Substitutions in a minibinder designed against ureidoglycolate hydrolase

The starting design was a 75-residue helical minibinder that lay against its target, ureidoglycolate hydrolase from Opisthokonta, mainly by way of its third helix. All structures and binding effects described here were predicted by computation, and none was measured in the laboratory.

Target sequence: MSNKTLTALPLTAAAYAPYGDVIQARTDAKDITGANQGTAEKYHWTASIVNNHPNNGGKSNMCVFHCRPTKELPFKCKILERHPYSSQAFIPMNAGNTRGYLVIVALNGEDDKPDMSTLKAFICSNVQGVNYAAGIWHHPMIALEAETDFACLVHESGINQDDCQVVDVEEWIVDVPGYTA

Starting binder sequence: MPRARRLIRKIRQILRENGADEEDEARVQELERELAKIANSDESPEDKAFDAIKLAREAAALLFVMKRAVKRRRR

Computed backbone of the complex, before any changes:
């Protein structure tokens, strides 16, 4: 019997597309306009922000996640969570303190549990944000090397089961090339 | 585009079995229109694939919403 193992990949929009959006300035963006009287470019629609809460119940919450770095690498993934009615965006702040962070994602399966055959891990740089599409299973944010603050946008109703669902999953060992704990 | 099509078909099946109000019908029709736009666009095959994957995300999210709504009405 072999252990379940996964190697994290560099984050790209193409590889991440089944799970959500990469938030960054991109030369391949399709909708770029000039702004600020010529001193800026606006990259439109880099993330699809979704509120599917019934009865227009979700409120936008812009909050900050202060994450301490993981003490263990390779990373042991034992849980996944989802926000079934909302996308959830994370944008790193404090970019000078860390090179990147770790994202682990899976699609929802036919049994309404994580489809572990779709499990993927991404090394995200300190100039890339991520948006989890509504209902995508993910591990809570994992800071690497140093404490990392994330601006976070999510829509929440205050009803726990609608806002966040957590499940135990079979353990996967996630190798994170270029990082040590 | 097979995954987006499959998910939209599942949504249609739920609506057939449980009835659809105007809002539900409008939401699934929009997904169907977006699928047709991707199929008929002059984008590269790679761009079409990228757009289809994003549409599948939207369809999957709507499918969850529709399944949950049926479950709650039974209660």
């Amino acid at each position: 019997m072999s252990n379940k193992t996964l190697t994290a990949l560099p984050l790209t929009a193409a590889a991440y597309a089944p799970y959500g959006d990469v938030i960054q300035a991109r030369t391949d963006a399709k909708d770029i306009t000039g702004a600020n009287q010529g001193t800026a470019e606006k990259y439109h629609w880099t993330a699809s922000i979704v509120n599917n809460h019934p009865n227009n119940g979700g409120k936008s919450n812009m909050c900050v996640f202060h994450c301490r770095p993981t003490k263990e690498l390779p990373f042991k993934c034992k849980i996944l969570e989802r926000h079934p009615y909302s996308s959830q965006a994370f944008i790193p702040m404090n970019a000078g303190n860390t090179r990147g962070y770790l994202v682990i994602v899976a699609l929802n399966g036919e049994d309404d549990k994580p489809d572990m055959s779709t499990l993927k891990a991404f090394i995200c740089s300190n100039v890339q944000g991520v948006n989890y599409a509504a209902g995508i299973w993910h591990h809570p944010m994992i800071a690497l090397e140093a404490e990392t603050d994330f601006a976070c946008l999510v829509h929440e109703s205050g009803i726990n089961q609608d806002d966040c669902q957590v499940v135990d999953v079979e353990e996967w060992i996630v190798d994170v090339p270029g990082y040590t704990a | 585009m097979p995954r987006a099509r499959r998910l939209i078909r599942k949504i249609r099946q739920i609506l057939r079995e449980n009835g659809a109000d105007e809002e539900d019908e409008a939401r699934v029709q929009e997904l169907e229109r977006e699928l047709a736009k991707i199929a008929n666009s002059d984008e590269s095959p790679e761009d079409k694939a990228f757009d289809a994957i994003k549409l599948a995300r939207e369809a999957a999210a709507l499918l969850f919403v529709m399944k949950r709504a049926v479950k709650r009405r039974r209660r």

Along the binder's third helix, Phe50 rested on target Ala13, Ala14 and Ala17, and Ile53 on target Ala17 and Pro18, which together formed a nonpolar helical patch. Binder Arg57 reached the backbone at the end of this patch and paired with target Asp21. Farther along, binder Phe64 lay against target Arg82, Pro84 and Tyr85, and binder Val65 against target Asn52 and Tyr85. Around these, binder Lys10, Glu43 and Arg72 formed salt bridges with target Glu110, Lys30 and Asp162, respectively, and binder Arg27 hydrogen-bonded to target Asn52. Each round made a substitution in the best design so far, termed the reference, and compared the variant with it.

Following p.Arg57Leu in round 1, the complex with the target was predicted to be much less stable. In the reference, this third-helix arginine hydrogen-bonded to the backbone of target Ala17 and Gly20, formed a salt bridge with Asp21, and lay against Pro18, Gly20 and Ala133. The variant could not be placed reliably on the target, so its contacts were uncertain. Leucine has neither a charge nor side-chain hydrogen-bond donors, which probably accounted for the loss. Arg57 was retained.

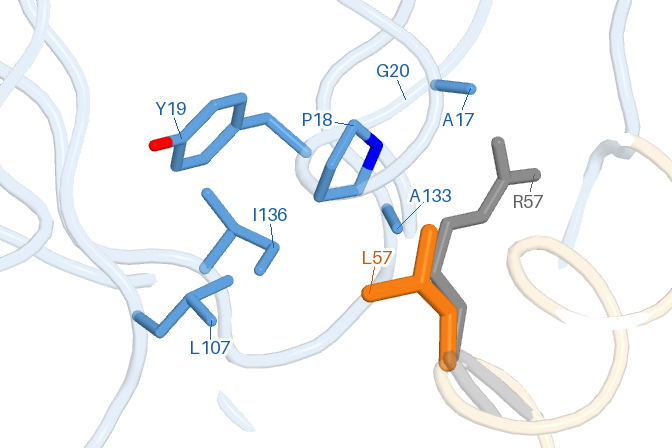
The p.Arg57Leu variant laid onto the reference pose, with the old side chain in gray, the new one in orange, and target Ala17, Pro18, Tyr19, Gly20, Leu107, Ala133 and Ile136 in blue. The close-ups each come from a single predicted structure, whose polar contacts are dashed; the text goes by what most predictions agree on, which may be fewer bonds.

Round 2 introduced p.Ile53Thr in the third helix, and predicted affinity was neither appreciably raised nor lowered. Threonine touched target Ala17 and Pro18 as isoleucine had. The patch thus appeared to accept a smaller, more polar side chain with the same branching at the beta carbon. The reference was unchanged.

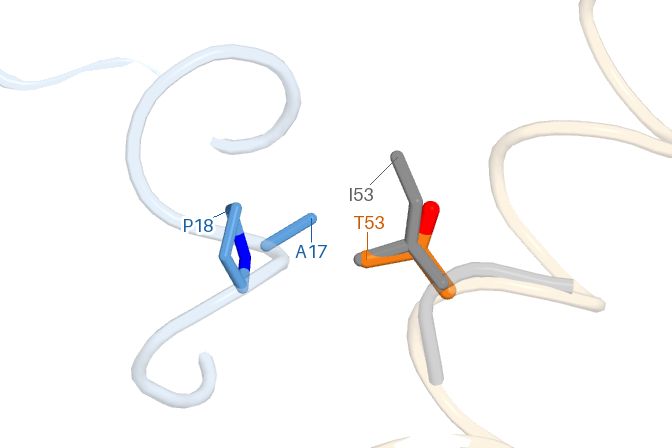
The p.Ile53Thr substitution beside target Ala17 and Pro18.

In round 3, p.Asp47Glu rendered the modelled binder about as adherent to the target as before. The aspartate, early in the third helix, only grazed target Lys30, and the glutamate made no lasting contact. Lengthening the acidic side chain did not produce a salt bridge, and the substitution was not kept.

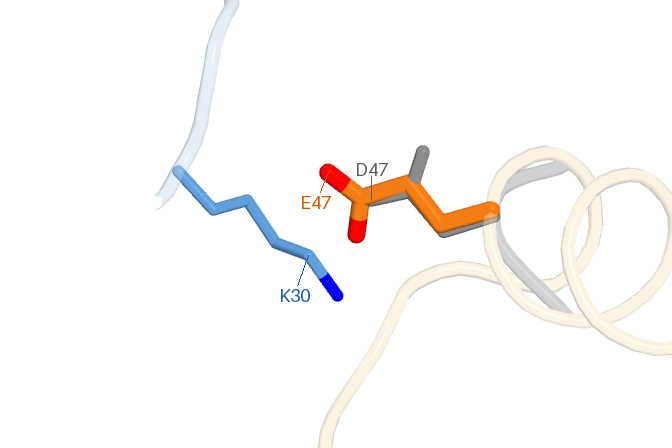
The p.Asp47Glu substitution with target Lys30.

Predicted engagement of the target by the p.Arg57Ala variant waned sharply in round 4. Alanine only brushed target Pro18 and Ala133, and both the backbone hydrogen bonding and the salt bridge to target Asp21 were gone. Because so small a residue is unlikely to clash, the result pointed to the loss of arginine's own interactions. The variant was discarded.

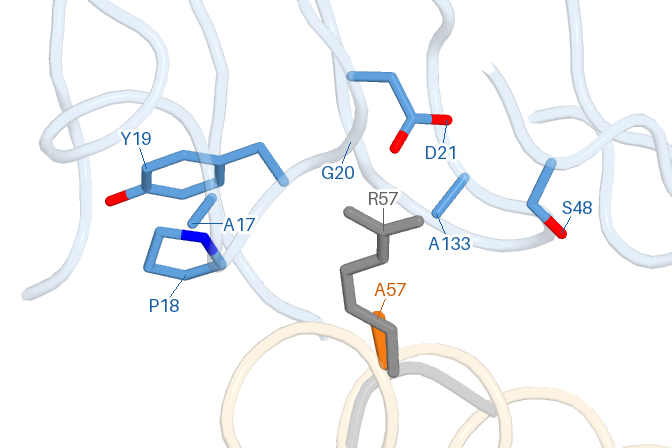
The p.Arg57Ala substitution with target Ala17 through Asp21, Ser48 and Ala133.

After p.Glu43His in round 5, the computed complex was about equally stable. The glutamate, in the binder loop before the third helix, had paired with target Lys30, whereas histidine found no steady partner. That salt bridge seemed to contribute little, as is common where water competes for charged groups. The reference stayed as it was.

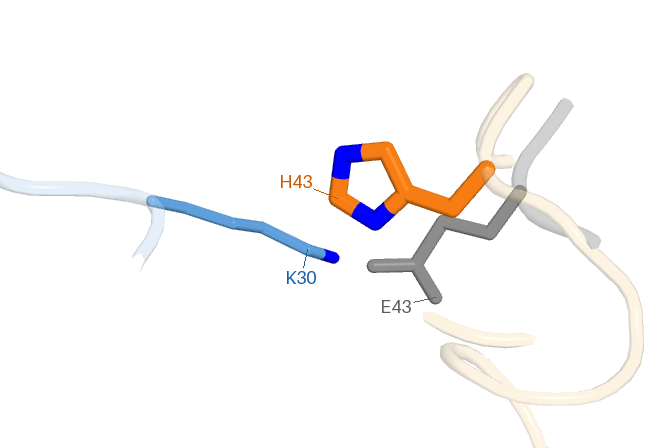
The p.Glu43His substitution with target Lys30.

Round 6 tested p.Arg57Val, which greatly lowered predicted affinity relative to the reference. Of the arginine's contacts, valine kept only that with target Pro18. Binder Lys54 now lay against target Ala17 and hydrogen-bonded to the backbone of Ala17 and Gly20, but this did not rescue the design. The site probably depended on the combination of reach, charge and hydrogen bonding that arginine supplied, and Arg57 was again retained.

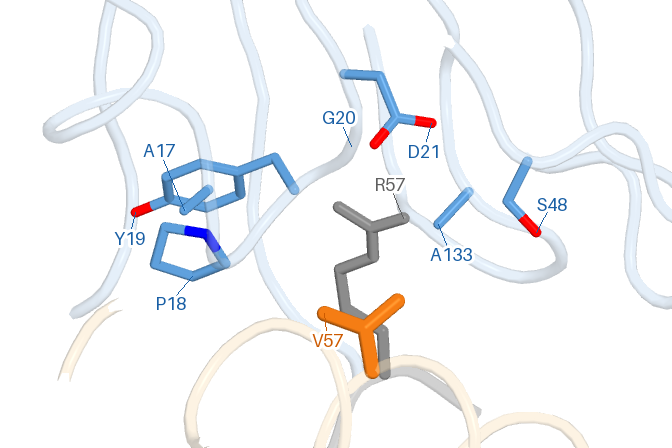
The p.Arg57Val substitution with target Ala17 through Asp21, Ser48 and Ala133.

In round 7, p.Val65Ser made the binder less adherent to the target in the prediction. This third-helix valine had nestled against target Asn52 and Tyr85, while serine stayed against Tyr85 and hydrogen-bonded to the Asn52 backbone. Elsewhere, binder Lys54 gained a salt bridge with target Asp21, binder Glu58 gained a hydrogen bond to target Ser48, and binder Lys10 lost its pairing with target Glu110. The new polar contacts apparently did not repay the loss of nonpolar surface, perhaps because polar groups must shed water before they can pair. Val65 was kept.

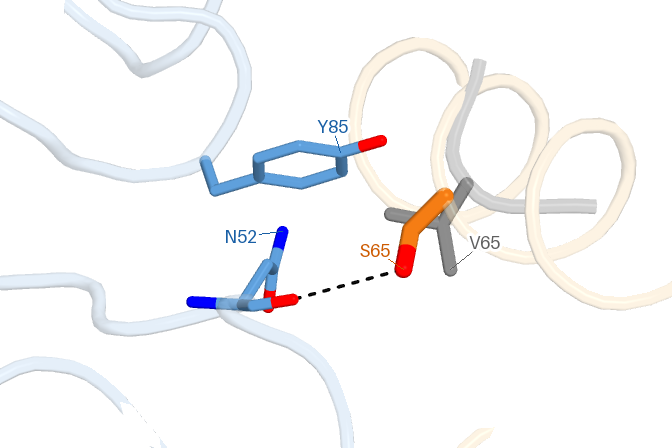
The p.Val65Ser substitution beside target Asn52 and Tyr85.

Modelled engagement by the p.Lys10Ser variant persisted essentially unchanged in round 8. The lysine, in the first helix, had formed a salt bridge with target Glu110, and the short, neutral serine made no sustained contact. This ion pair appeared dispensable, but removing it brought no advantage, and the reference stood.

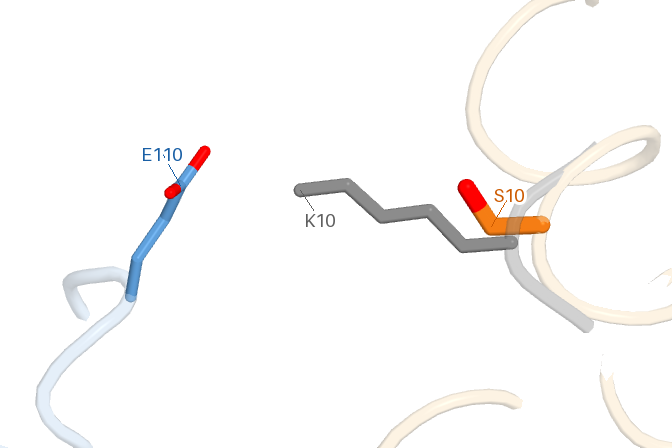
The p.Lys10Ser substitution with target Glu110.

Following p.Lys10Leu in round 9, the complex was predicted to be about as stable as that of the reference. Leucine also gave up the bridge to target Glu110 and settled on nothing in its place. Tolerance of both a small polar and a larger nonpolar residue suggested that the position mattered little to the interface. The substitution was not carried forward.

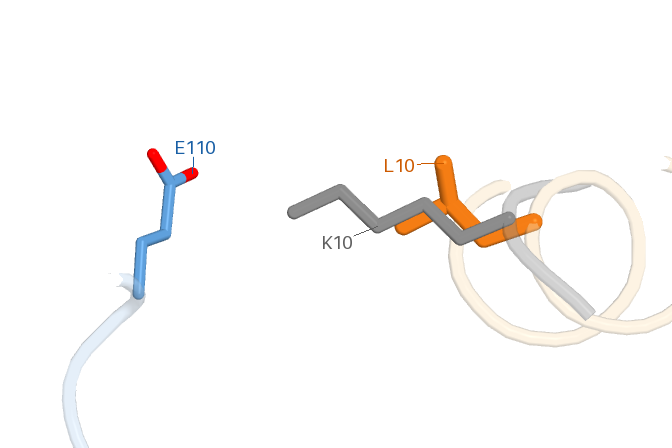
The p.Lys10Leu substitution with target Glu110.

Round 10 examined p.Glu43Asn, which left computed affinity at about the reference level. The salt bridge from the binder loop to target Lys30 gave way to a glancing contact. As with histidine, the result implied that a negative charge was not needed here. Glu43 remained.

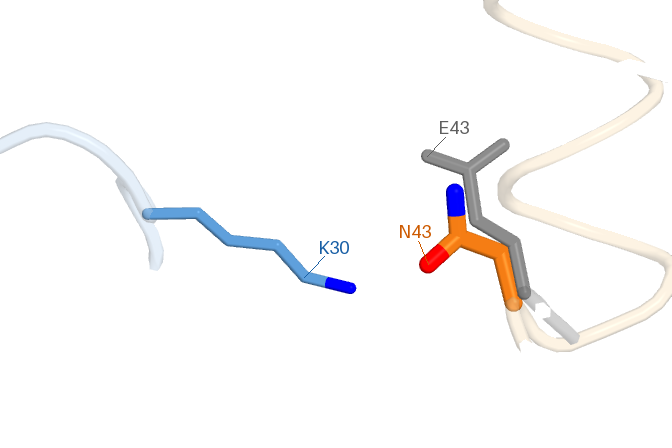
The p.Glu43Asn substitution with target Lys30.

In round 11, p.Arg27Tyr weakened the binder's predicted hold on the target. The arginine, in the second helix, had hydrogen-bonded to target Asn52, and tyrosine made no persistent contact. The substitution also removed a positive charge and replaced a flexible chain with a bulky ring, so this round alone could not show which change mattered. The variant was set aside.

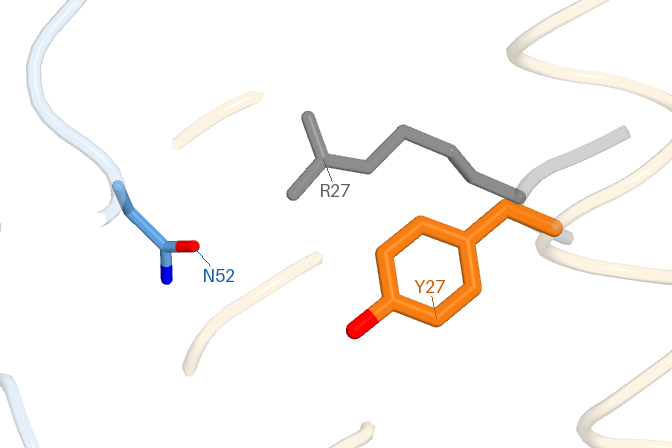
The p.Arg27Tyr substitution with target Asn52.

Engagement by the p.Arg72Asn variant was predicted in round 12 to remain much the same. Near the end of the third helix, arginine had formed a salt bridge with target Asp162, whereas asparagine had no regular contact with the target. This outlying charge pair also seemed to add little. The starting design remained the reference.

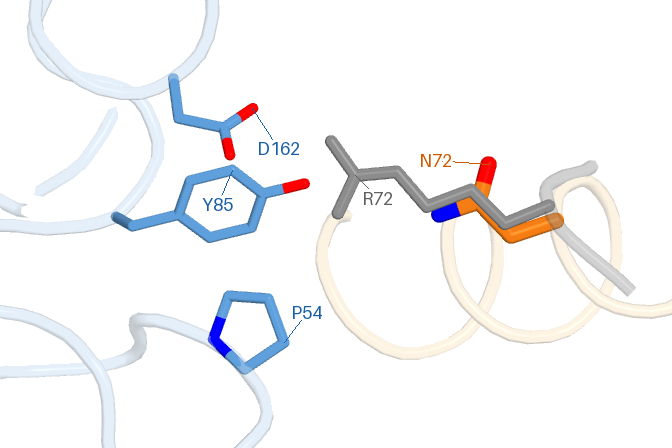
The p.Arg72Asn substitution with target Pro54, Tyr85 and Asp162.

Following p.Ile53Ala in round 13, the modelled complex was more stable. Alanine still met target Ala17 and Pro18, and new contacts appeared between binder Arg3 and target Leu107 and between binder Arg57 and target Tyr19. The smaller side chain may have let the binder settle closer. Alanine also favors helices more than beta-branched residues do, and either explanation would fit the lack of gain with threonine. This variant became the reference.

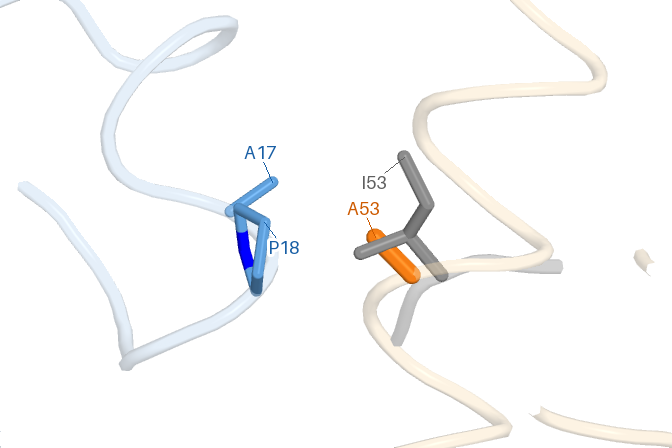
The p.Ile53Ala substitution beside target Ala17 and Pro18.

Round 14 added p.Phe64Tyr, and predicted affinity was raised relative to the new reference. The ring, on the third helix, kept its place against target Arg82, Pro84 and Tyr85, and the residue gained a hydrogen bond to target Gln165. The benefit probably came from the hydroxyl, which offered a polar interaction without sacrificing aromatic packing. The design carrying both p.Ile53Ala and p.Phe64Tyr became the reference.

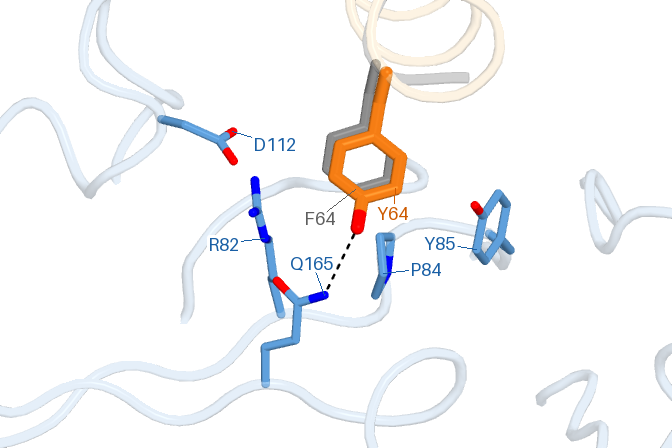
The p.Phe64Tyr substitution with target Arg82, Pro84, Tyr85, Asp112 and Gln165.

In round 15, p.Lys10Arg left the binder's expected hold on the target about the same. Although the positive charge was preserved, arginine only skimmed target Glu110, with which lysine had formed a salt bridge. This agreed with the earlier indifference of the position to serine and leucine, and Lys10 was kept.

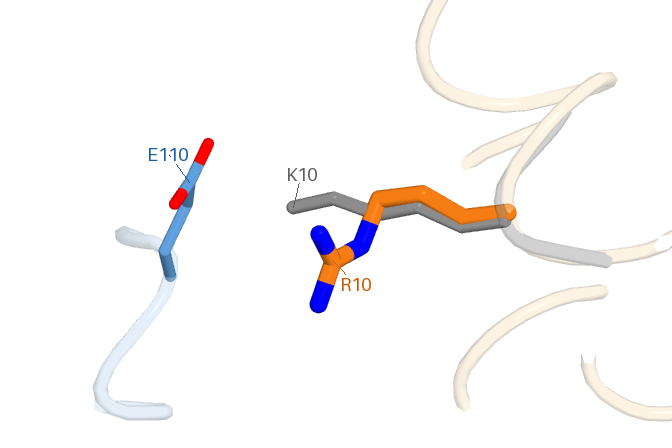
The p.Lys10Arg substitution with target Glu110.

Computed engagement by the p.Arg27Lys variant persisted with little change in round 16. Lysine, like tyrosine, lost the hydrogen bond to target Asn52 and made no stable contact, so the contacts did not explain why only tyrosine had been harmful. A flexible, positively charged side chain may have mattered more than the bond itself, although the two variants were made in different references. The substitution was not adopted.

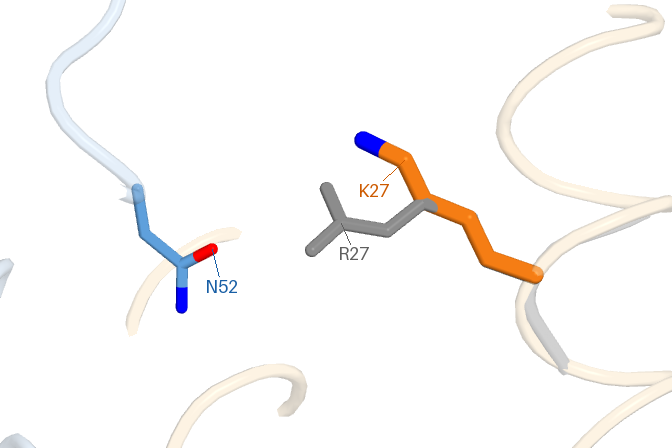
The p.Arg27Lys substitution with target Asn52.

The best design overall carried p.Ile53Ala and p.Phe64Tyr and was predicted to bind much better than the starting design, with a confidently modelled interface. Binder Phe50, Ala53, Arg57, Tyr64 and Val65 formed its main face. Binder Arg3 lay against target Leu107, binder Arg6 and Lys10 both paired with target Glu110, and binder Arg27 kept its hydrogen bond to target Asn52. The initial salt bridges of binder Glu43 and Arg72 were no longer among the contacts.

Final binder sequence: MPRARRLIRKIRQILRENGADEEDEARVQELERELAKIANSDESPEDKAFDAAKLAREAAALLYVMKRAVKRRRR

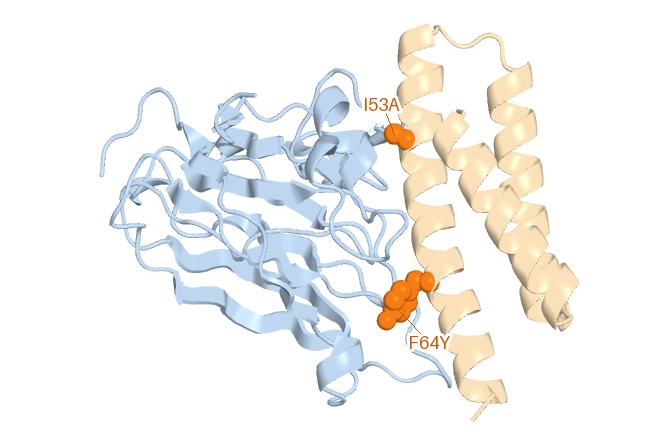
The whole final complex, with the target in pale blue, the binder in pale orange, and the side chains introduced by p.Ile53Ala and p.Phe64Tyr as orange spheres.

Taken together, the predictions favored a binder whose third helix carried the interface, anchored by arginine at position 57 against target Asp21 and the backbone of Ala17 and Gly20. They favored a small, unbranched alanine at binder position 53 over target Ala17 and Pro18, a tyrosine at 64 able both to lie against target Arg82, Pro84 and Tyr85 and to reach Gln165, and a nonpolar valine at 65. Binder Phe50 covered the target's alanine patch but was never varied. Arginine or lysine suited binder position 27, while the substitutions tried at 10, 43, 47 and 72 made little difference. The changes to avoid, according to the predictions, were an aliphatic residue in place of Arg57, a small polar serine in place of Val65, and a bulky tyrosine in place of Arg27.